# Mutating a minibinder against MtaB

The target is the threonylcarbamoyladenosine tRNA methylthiotransferase MtaB from Bacteroidota.

Target sequence: MRRRYARELFADKVRRIKSVIPQAFIGVDVIVGMRGETDELFRDSYDFLNGLDVTQLHVFSYSERPGTAALKIPHKVSPQKKRERSRLLMELSDSKTRRFYTDHTGREALVLAERPQHGAAVHGFTENYIRVEFDSSKVQENSIVKVRLGGLNQAADALTASII

Starting binder: GLVIVYLRIAFPSSYLSSGSPISAEELRELLEELREVFREVLEAYAEELEDAGFELVEERPTFRPNGAFVRFGYYRRRPRR

A model of the two together, with the target as the first chain:
């Protein structure tokens, strides 16, 4: 089976899951900088990931084990290219995550409240891995709290949450 | 090129209650279909991933009151010091 055909089937199944469970968080891990990765192949993969209906990418750079370099694959990817490609994918991931978060504004959710650092806002996660920031310090740590989700906080890394 | 190596899914437990638009059995079937297609994607990279120290991790879909969880793909553990 050709790689392009298999990844298109994968994307179709992801779309199917999201169509029946719009609130599903779907996270994938991706590796950049494997041998033979050209700028053109990376762009093709970026476009595929951009169109993939997943929530978050966890990006890490390929590191060869000692001794595997003898495999005669000619196009080793420079550390500079790996860093650039990683940055692009992390920006793409942030965009996907924020879209997923903002799609939940106005919804109710259950949140497991975490222990705050002294003086800091209380945070937690919903059942589908949305990070929230409570608008009140009167939240008991390690409790499950029902909230209404608001918009992105100032750091754009969580939704605000009001206890209901 | 670029390789997707690991997959995780989480969703609200309300999708498992009566009145959900999809039964738990139908959902399990969809998740298994995704795993099978993802395995085909990974076959093209298995040797490279294993040479780089990744190991295949396979879990069946698990349904809990707080959601369903699927983890499947290649994962790399670092040697301990």
């Amino acid at each position: 089976m050709r790689r392009r055909y298999a990844r298109e089937l994968f994307a179709d199944k992801v779309r199917r899951i999201k169509s029946v469970i719009p609130q599903a968080f779907i996270g994938v891990d991706v590796i950049v900088g494997m041998r033979g990765e050209t700028d053109e192949l990376f762009r093709d993969s970026y476009d595929f990931l951009n169109g993939l209906d997943v929530t978050q990418l966890h990006v890490f750079s390929y590191s060869e084990r000692p001794g595997t370099a003898a495999l005669k694959i000619p196009h080793k990817v420079s550390p500079q290219k790996k860093r650039e490609r990683s940055r692009l994918l992390m920006e793409l991931s942030d965009s996907k995550t924020r879209r997923f978060y903002t799609d939940h504004t106005g919804r109710e959710a259950l949140v497991l409240a975490e222990r705050p650092q002294h003086g800091a806002a209380v945070h937690g996660f919903t059942e589908n891995y949305i990070r929230v920031e409570f608008d009140s310090s009167k939240v008991q740590e390690n409790s499950i709290v029902k909230v209404r989700l608001g918009g992105l906080n100032q750091a754009a890394d969580a939704l605000t949450a009001s206890i209901i | 090129g670029l390789v997707i190596v690991y997959l995780r899914i989480a969703f609200p437990s309300s999708y498992l209650s009566s009145g959900s638009p999809i039964s738990a059995e139908e959902l399990r079937e969809l998740l298994e279909e995704l795993r099978e297609v993802f395995r085909e994607v990974l076959e093209a990279y298995a040797e490279e991933l294993e040479d780089a120290g990744f190991e295949l991790v396979e879990e069946r879909p698990t349904f809990r009151p707080n959601g369903a969880f699927v983890r499947f793909g290649y994962y790399r553990r670092r040697p301990r010091r």

All structures and effects on binding described here come from computer predictions, not from experiments.

1. What does Y6R do in the binder's first strand, where Tyr6 lies against the target's Asp29 and pairs with its backbone? The variant scores level with the parent, the best design so far, and is set aside. Arginine keeps the pairing and adds a salt bridge to Asp29, with no net predicted benefit.

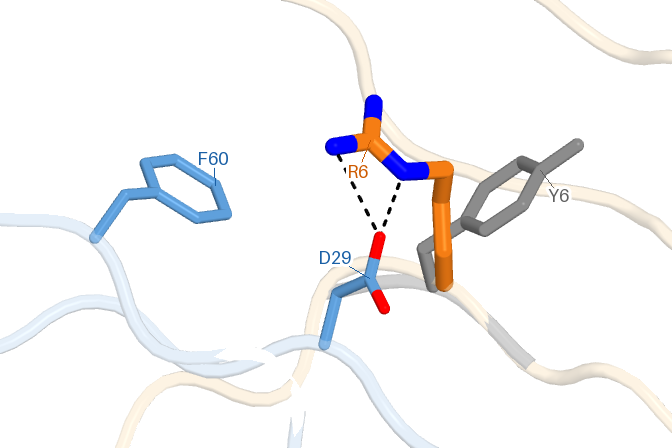
Y6R beside the target's Asp29 and Phe60, with the old side chain in gray, the new one in orange and target residues in blue. The close-ups each come from a single predicted structure, whose polar contacts are dashed; the discussion ignores those that don't recur across predictions.

2. How does L7M fare, given that the binder's Leu7 only grazes the target's Phe10, Ile26, Gly27 and Val28? It is predicted to be harmless, and the parent stays. Flexible methionine fits more closely against Phe10, Ile26 and Val28, but the binder's Leu2 and Val3 lose contacts, perhaps offsetting the gain.

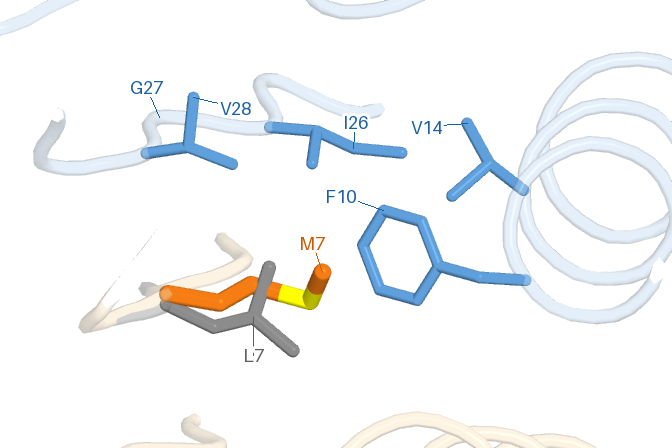
L7M with the target's Phe10, Val14, Ile26, Gly27 and Val28.

3. What follows from V37A, where the binder's helix rests Val37 against the target's Leu9, Phe10 and Lys13? The mutation is predicted to boost binding and is carried forward. Alanine keeps the same neighbors, while the binder's Ile9, Val41 and Glu43 gain contacts with the target's Ala24, Phe10 and Arg2, respectively. A smaller side chain probably lets the helix settle more snugly.

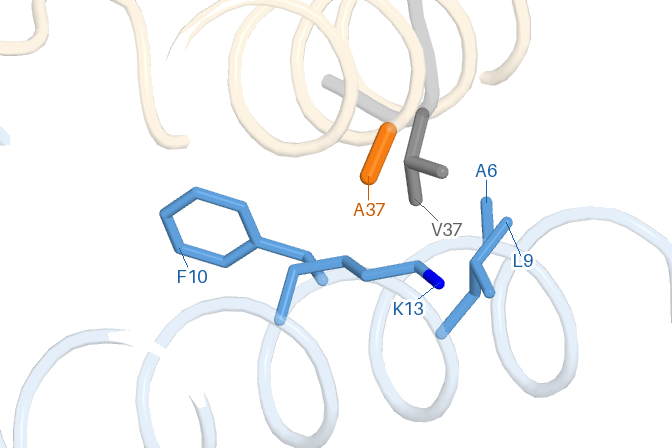
V37A with the target's Ala6, Leu9, Phe10 and Lys13.

4. What is the effect of D51A on a binder residue that touches the target's Ala69 and forms backbone hydrogen bonds with Ala69 and Ala70? The calculation has no preference, so Asp51 stays. Alanine shifts its packing to Ala70 and preserves the hydrogen bonds, which need no acidic side chain.

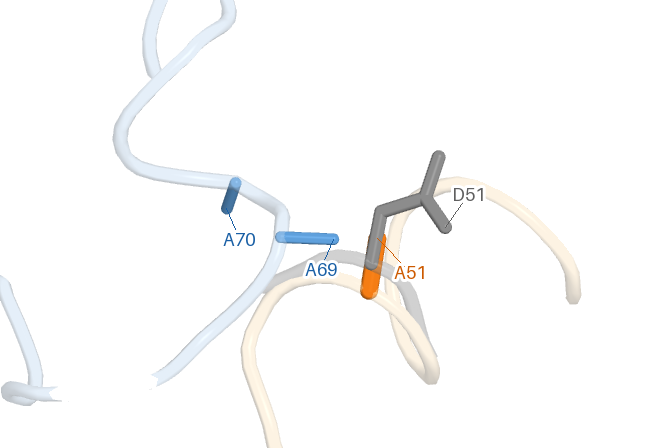
D51A with the target's Ala69 and Ala70.

5. How does L30E affect the binder's helix, where Leu30 meets the target's Arg16, Ile17 and Val20? Predicted binding is essentially unchanged, and leucine is retained. Glutamate gives up Ile17 and Val20 but forms a salt bridge with Arg16, apparently an even trade of hydrophobic contact for charge pairing.

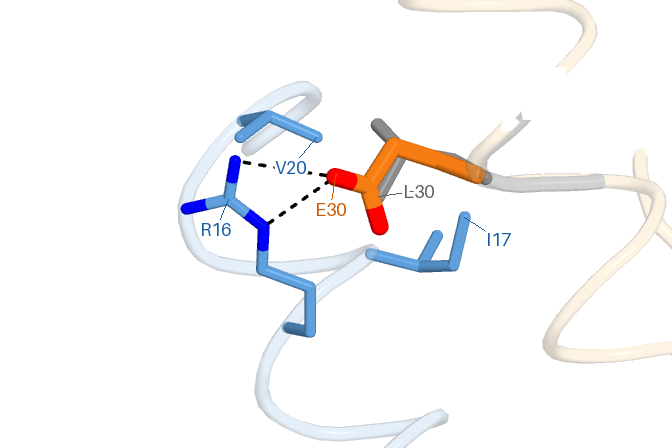
L30E with the target's Arg16, Ile17 and Val20.

6. What does Y6R do in the parent carrying Ala37, whose Tyr6 still pairs with and leans on the target's Asp29? This variant scores above the parent and replaces it. Arg6 keeps those contacts, this time without a salt bridge, and the binder's Arg8 gains a hydrogen bond to the target's His58. That bond may contribute, but the contacts do not clearly explain why the same mutation was neutral earlier.

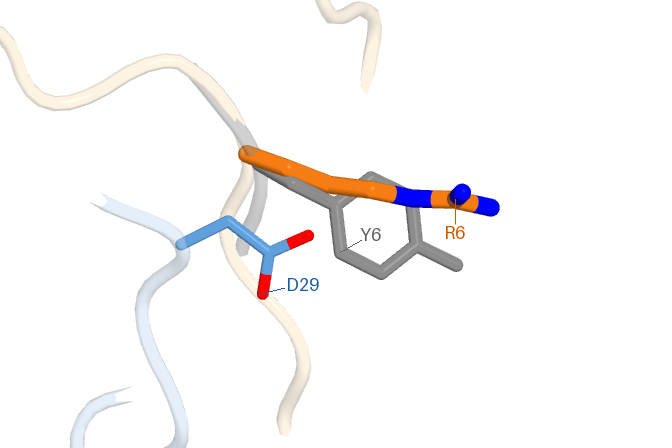
Y6R with the target's Asp29.

7. What comes of F69Y in a binder loop, where Phe69 touches the target's Tyr129? The variant scores alongside the parent and is not adopted. Tyrosine keeps the aromatic contact, and its hydroxyl finds no hydrogen-bonding partner on the target.

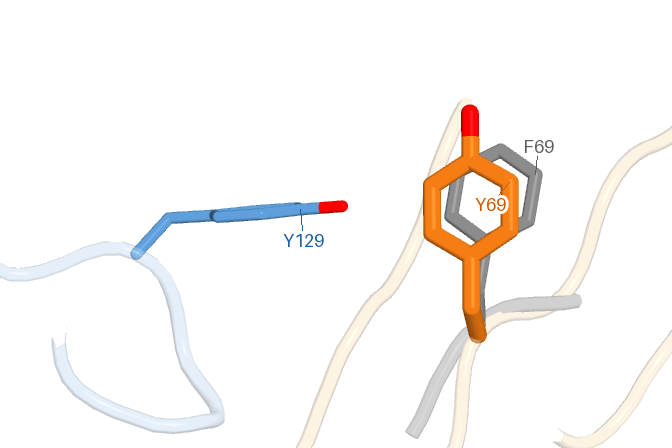
F69Y with the target's Tyr129.

8. How does A37Y fare, with the binder's Ala37 nestled against the target's Leu9, Phe10 and Lys13? It is strongly disfavored by the calculation and is dropped. Tyrosine contacts Ala6 and Phe10 instead, and the binder's Ile9 loses the target's Ala24 and Ile26. The ring is probably too bulky, shifting the binder enough to disturb its strand as well as its helix.

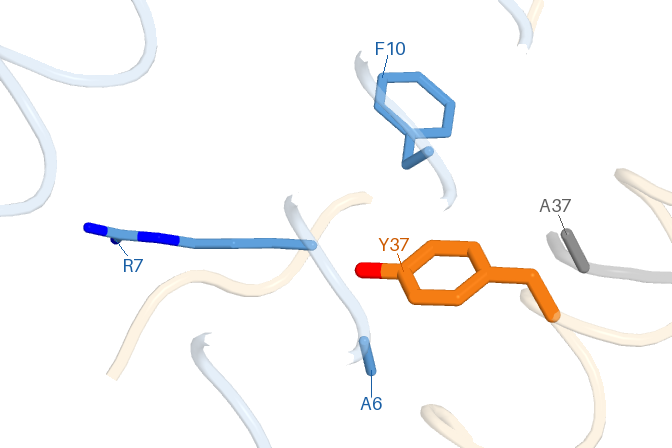
A37Y with the target's Ala6, Arg7 and Phe10, with the old binder overlaid on the new pose.

9. What happens with E33W, where the binder's Glu33 lies along the target's Lys13 and forms a salt bridge with it? The mutation is predicted to diminish binding, so Glu33 stays. Tryptophan touches Lys13 and Arg16 but cannot pair charges with either, and the hydrogen bond from the binder's Arg8 to the target's His58 disappears. This positive patch seems better suited to an acid than to a large ring.

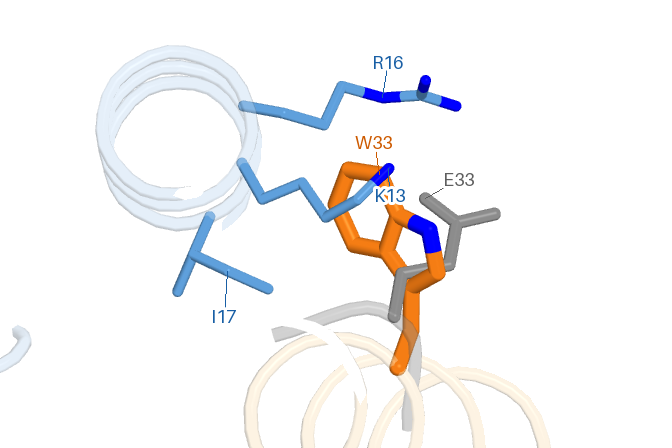
E33W with the target's Lys13, Arg16 and Ile17.

10. What does V3L do at a binder strand position that pairs with the backbone of the target's Ile31 and touches Met34? It is predicted to be harmless but is not kept. Leucine makes the same contacts, suggesting that either aliphatic side chain serves.

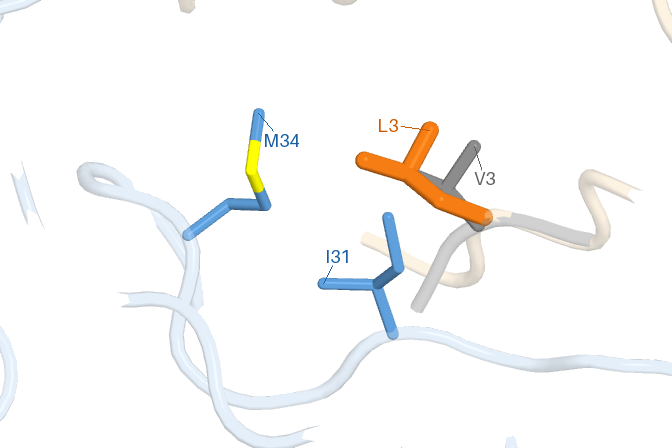
V3L with the target's Ile31 and Met34.

11. What follows from A37L at the binder's contact with the target's Leu9, Phe10 and Lys13? The variant scores far below the parent and is discarded. Leucine reaches the same residues, yet the binder's Ile9 and Glu43 lose the contacts they gained with V37A, and Glu33 no longer lies along Lys13. Since alanine outscores valine, leucine and tyrosine, space here is probably tight.

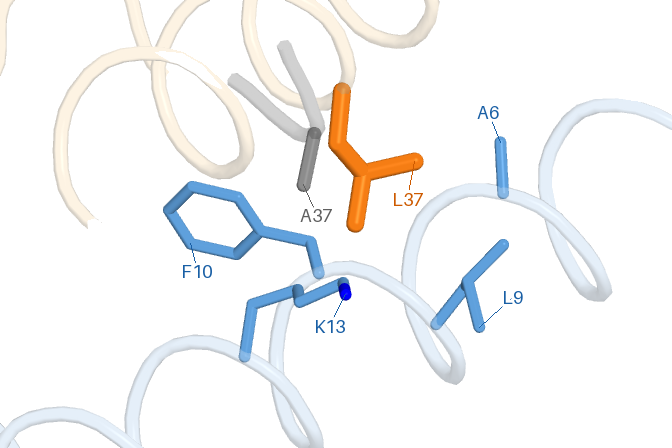
A37L with the target's Ala6, Leu9, Phe10 and Lys13.

12. How does L2F affect the binder's N-terminal end, where Leu2 touches the target's Ser45 and Leu49? The calculation is indifferent, and the parent stands. Phenylalanine keeps only Ser45, so the Leu49 contact appears dispensable.

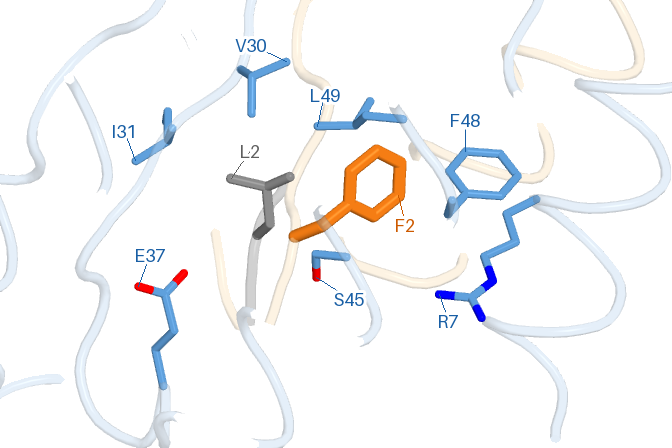
L2F with nearby target residues, including Ser45, Phe48 and Leu49.

13. What is the effect of P12R in the loop after the binder's first strand, where Pro12 sits against the target's Gln23 and Asn128? It is predicted to be harmful and is dropped. Arginine trades those contacts for a salt bridge with Glu127, and the binder's Ala10 loses the target's Tyr129. Proline's compact, rigid ring may hold the loop in a shape that fits.

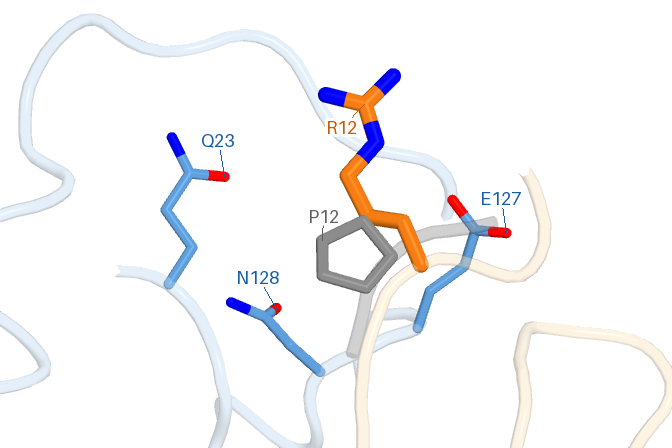
P12R with the target's Gln23, Glu127 and Asn128.

14. What comes of E40K, when the binder's Glu40 only brushes the target's Arg2 and Ala6? The variant scores about even with the parent, which is retained. Lysine has little contact with Ala6 and Leu9, and the binder's Glu43 and Ala44 part from Arg2. This edge of the interface seems to tolerate either charge.

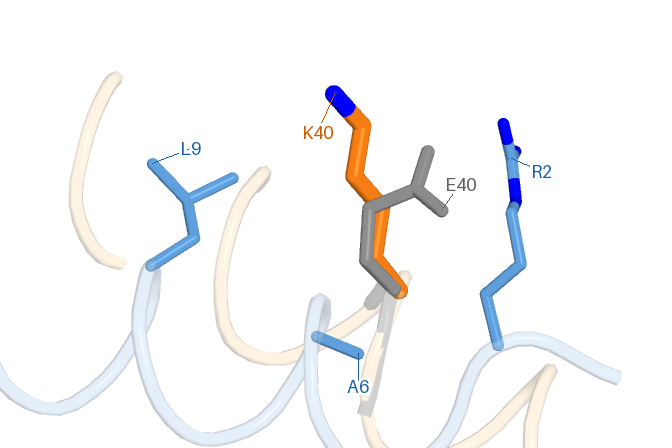
E40K with the target's Arg2, Ala6 and Leu9.

15. What does R80I do in the binder's tail, where Arg80 lies near the similarly charged Arg65 of the target? Predicted binding hardly moves, and arginine stays. Isoleucine removes the like-charge pairing and scarcely reaches Arg65, so any repulsion was probably minor.

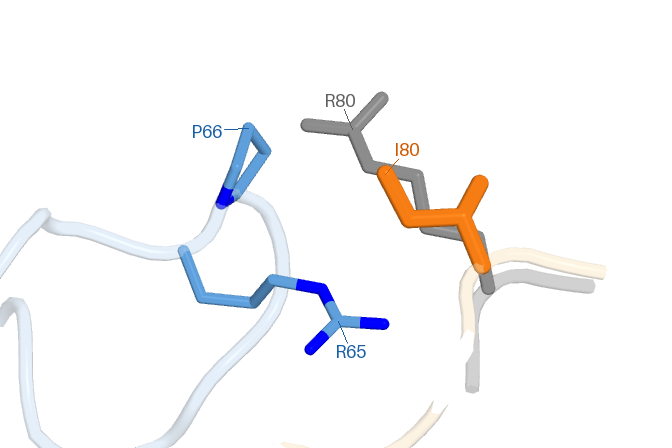
R80I with the target's Arg65 and Pro66.

The best design is variant 6, carrying Y6R+V37A. It scores above the starting binder, and its interface is predicted with confidence.

Final binder: GLVIVRLRIAFPSSYLSSGSPISAEELRELLEELREAFREVLEAYAEELEDAGFELVEERPTFRPNGAFVRFGYYRRRPRR

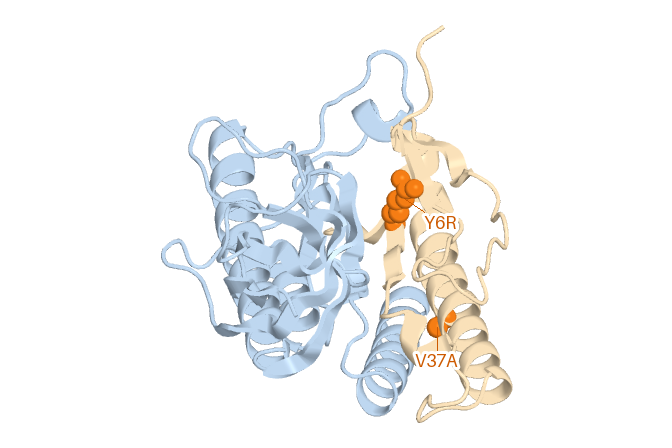
The final complex, with the target in pale blue, the binder in pale orange and the mutated side chains as orange spheres.

The predictions favor a binder whose first strand pairs with the backbone of the target's Phe25, Gly27, Asp29 and Ile31. Arginine is preferred over tyrosine at binder position 6, though only in the Ala37 background. Beside the strand, the binder's Leu34, Phe38 and Val41 cover the target's Phe10 with hydrophobic side chains.

The clearest predicted preference is for small alanine at binder position 37, facing the target's Leu9, Phe10 and Lys13. The calculation also favors the binder's acidic Glu33 opposite Lys13, and its Pro12 against the target's Gln23 and Asn128. Binder positions 2, 3, 7, 30, 40, 51, 69 and 80 each tolerate the substitution tried.

For predicted binding, avoid bulk at position 37, tryptophan at 33 and arginine at 12. A new salt bridge is not enough to justify a mutation, since those modelled at positions 6, 12 and 30 come with no overall gain.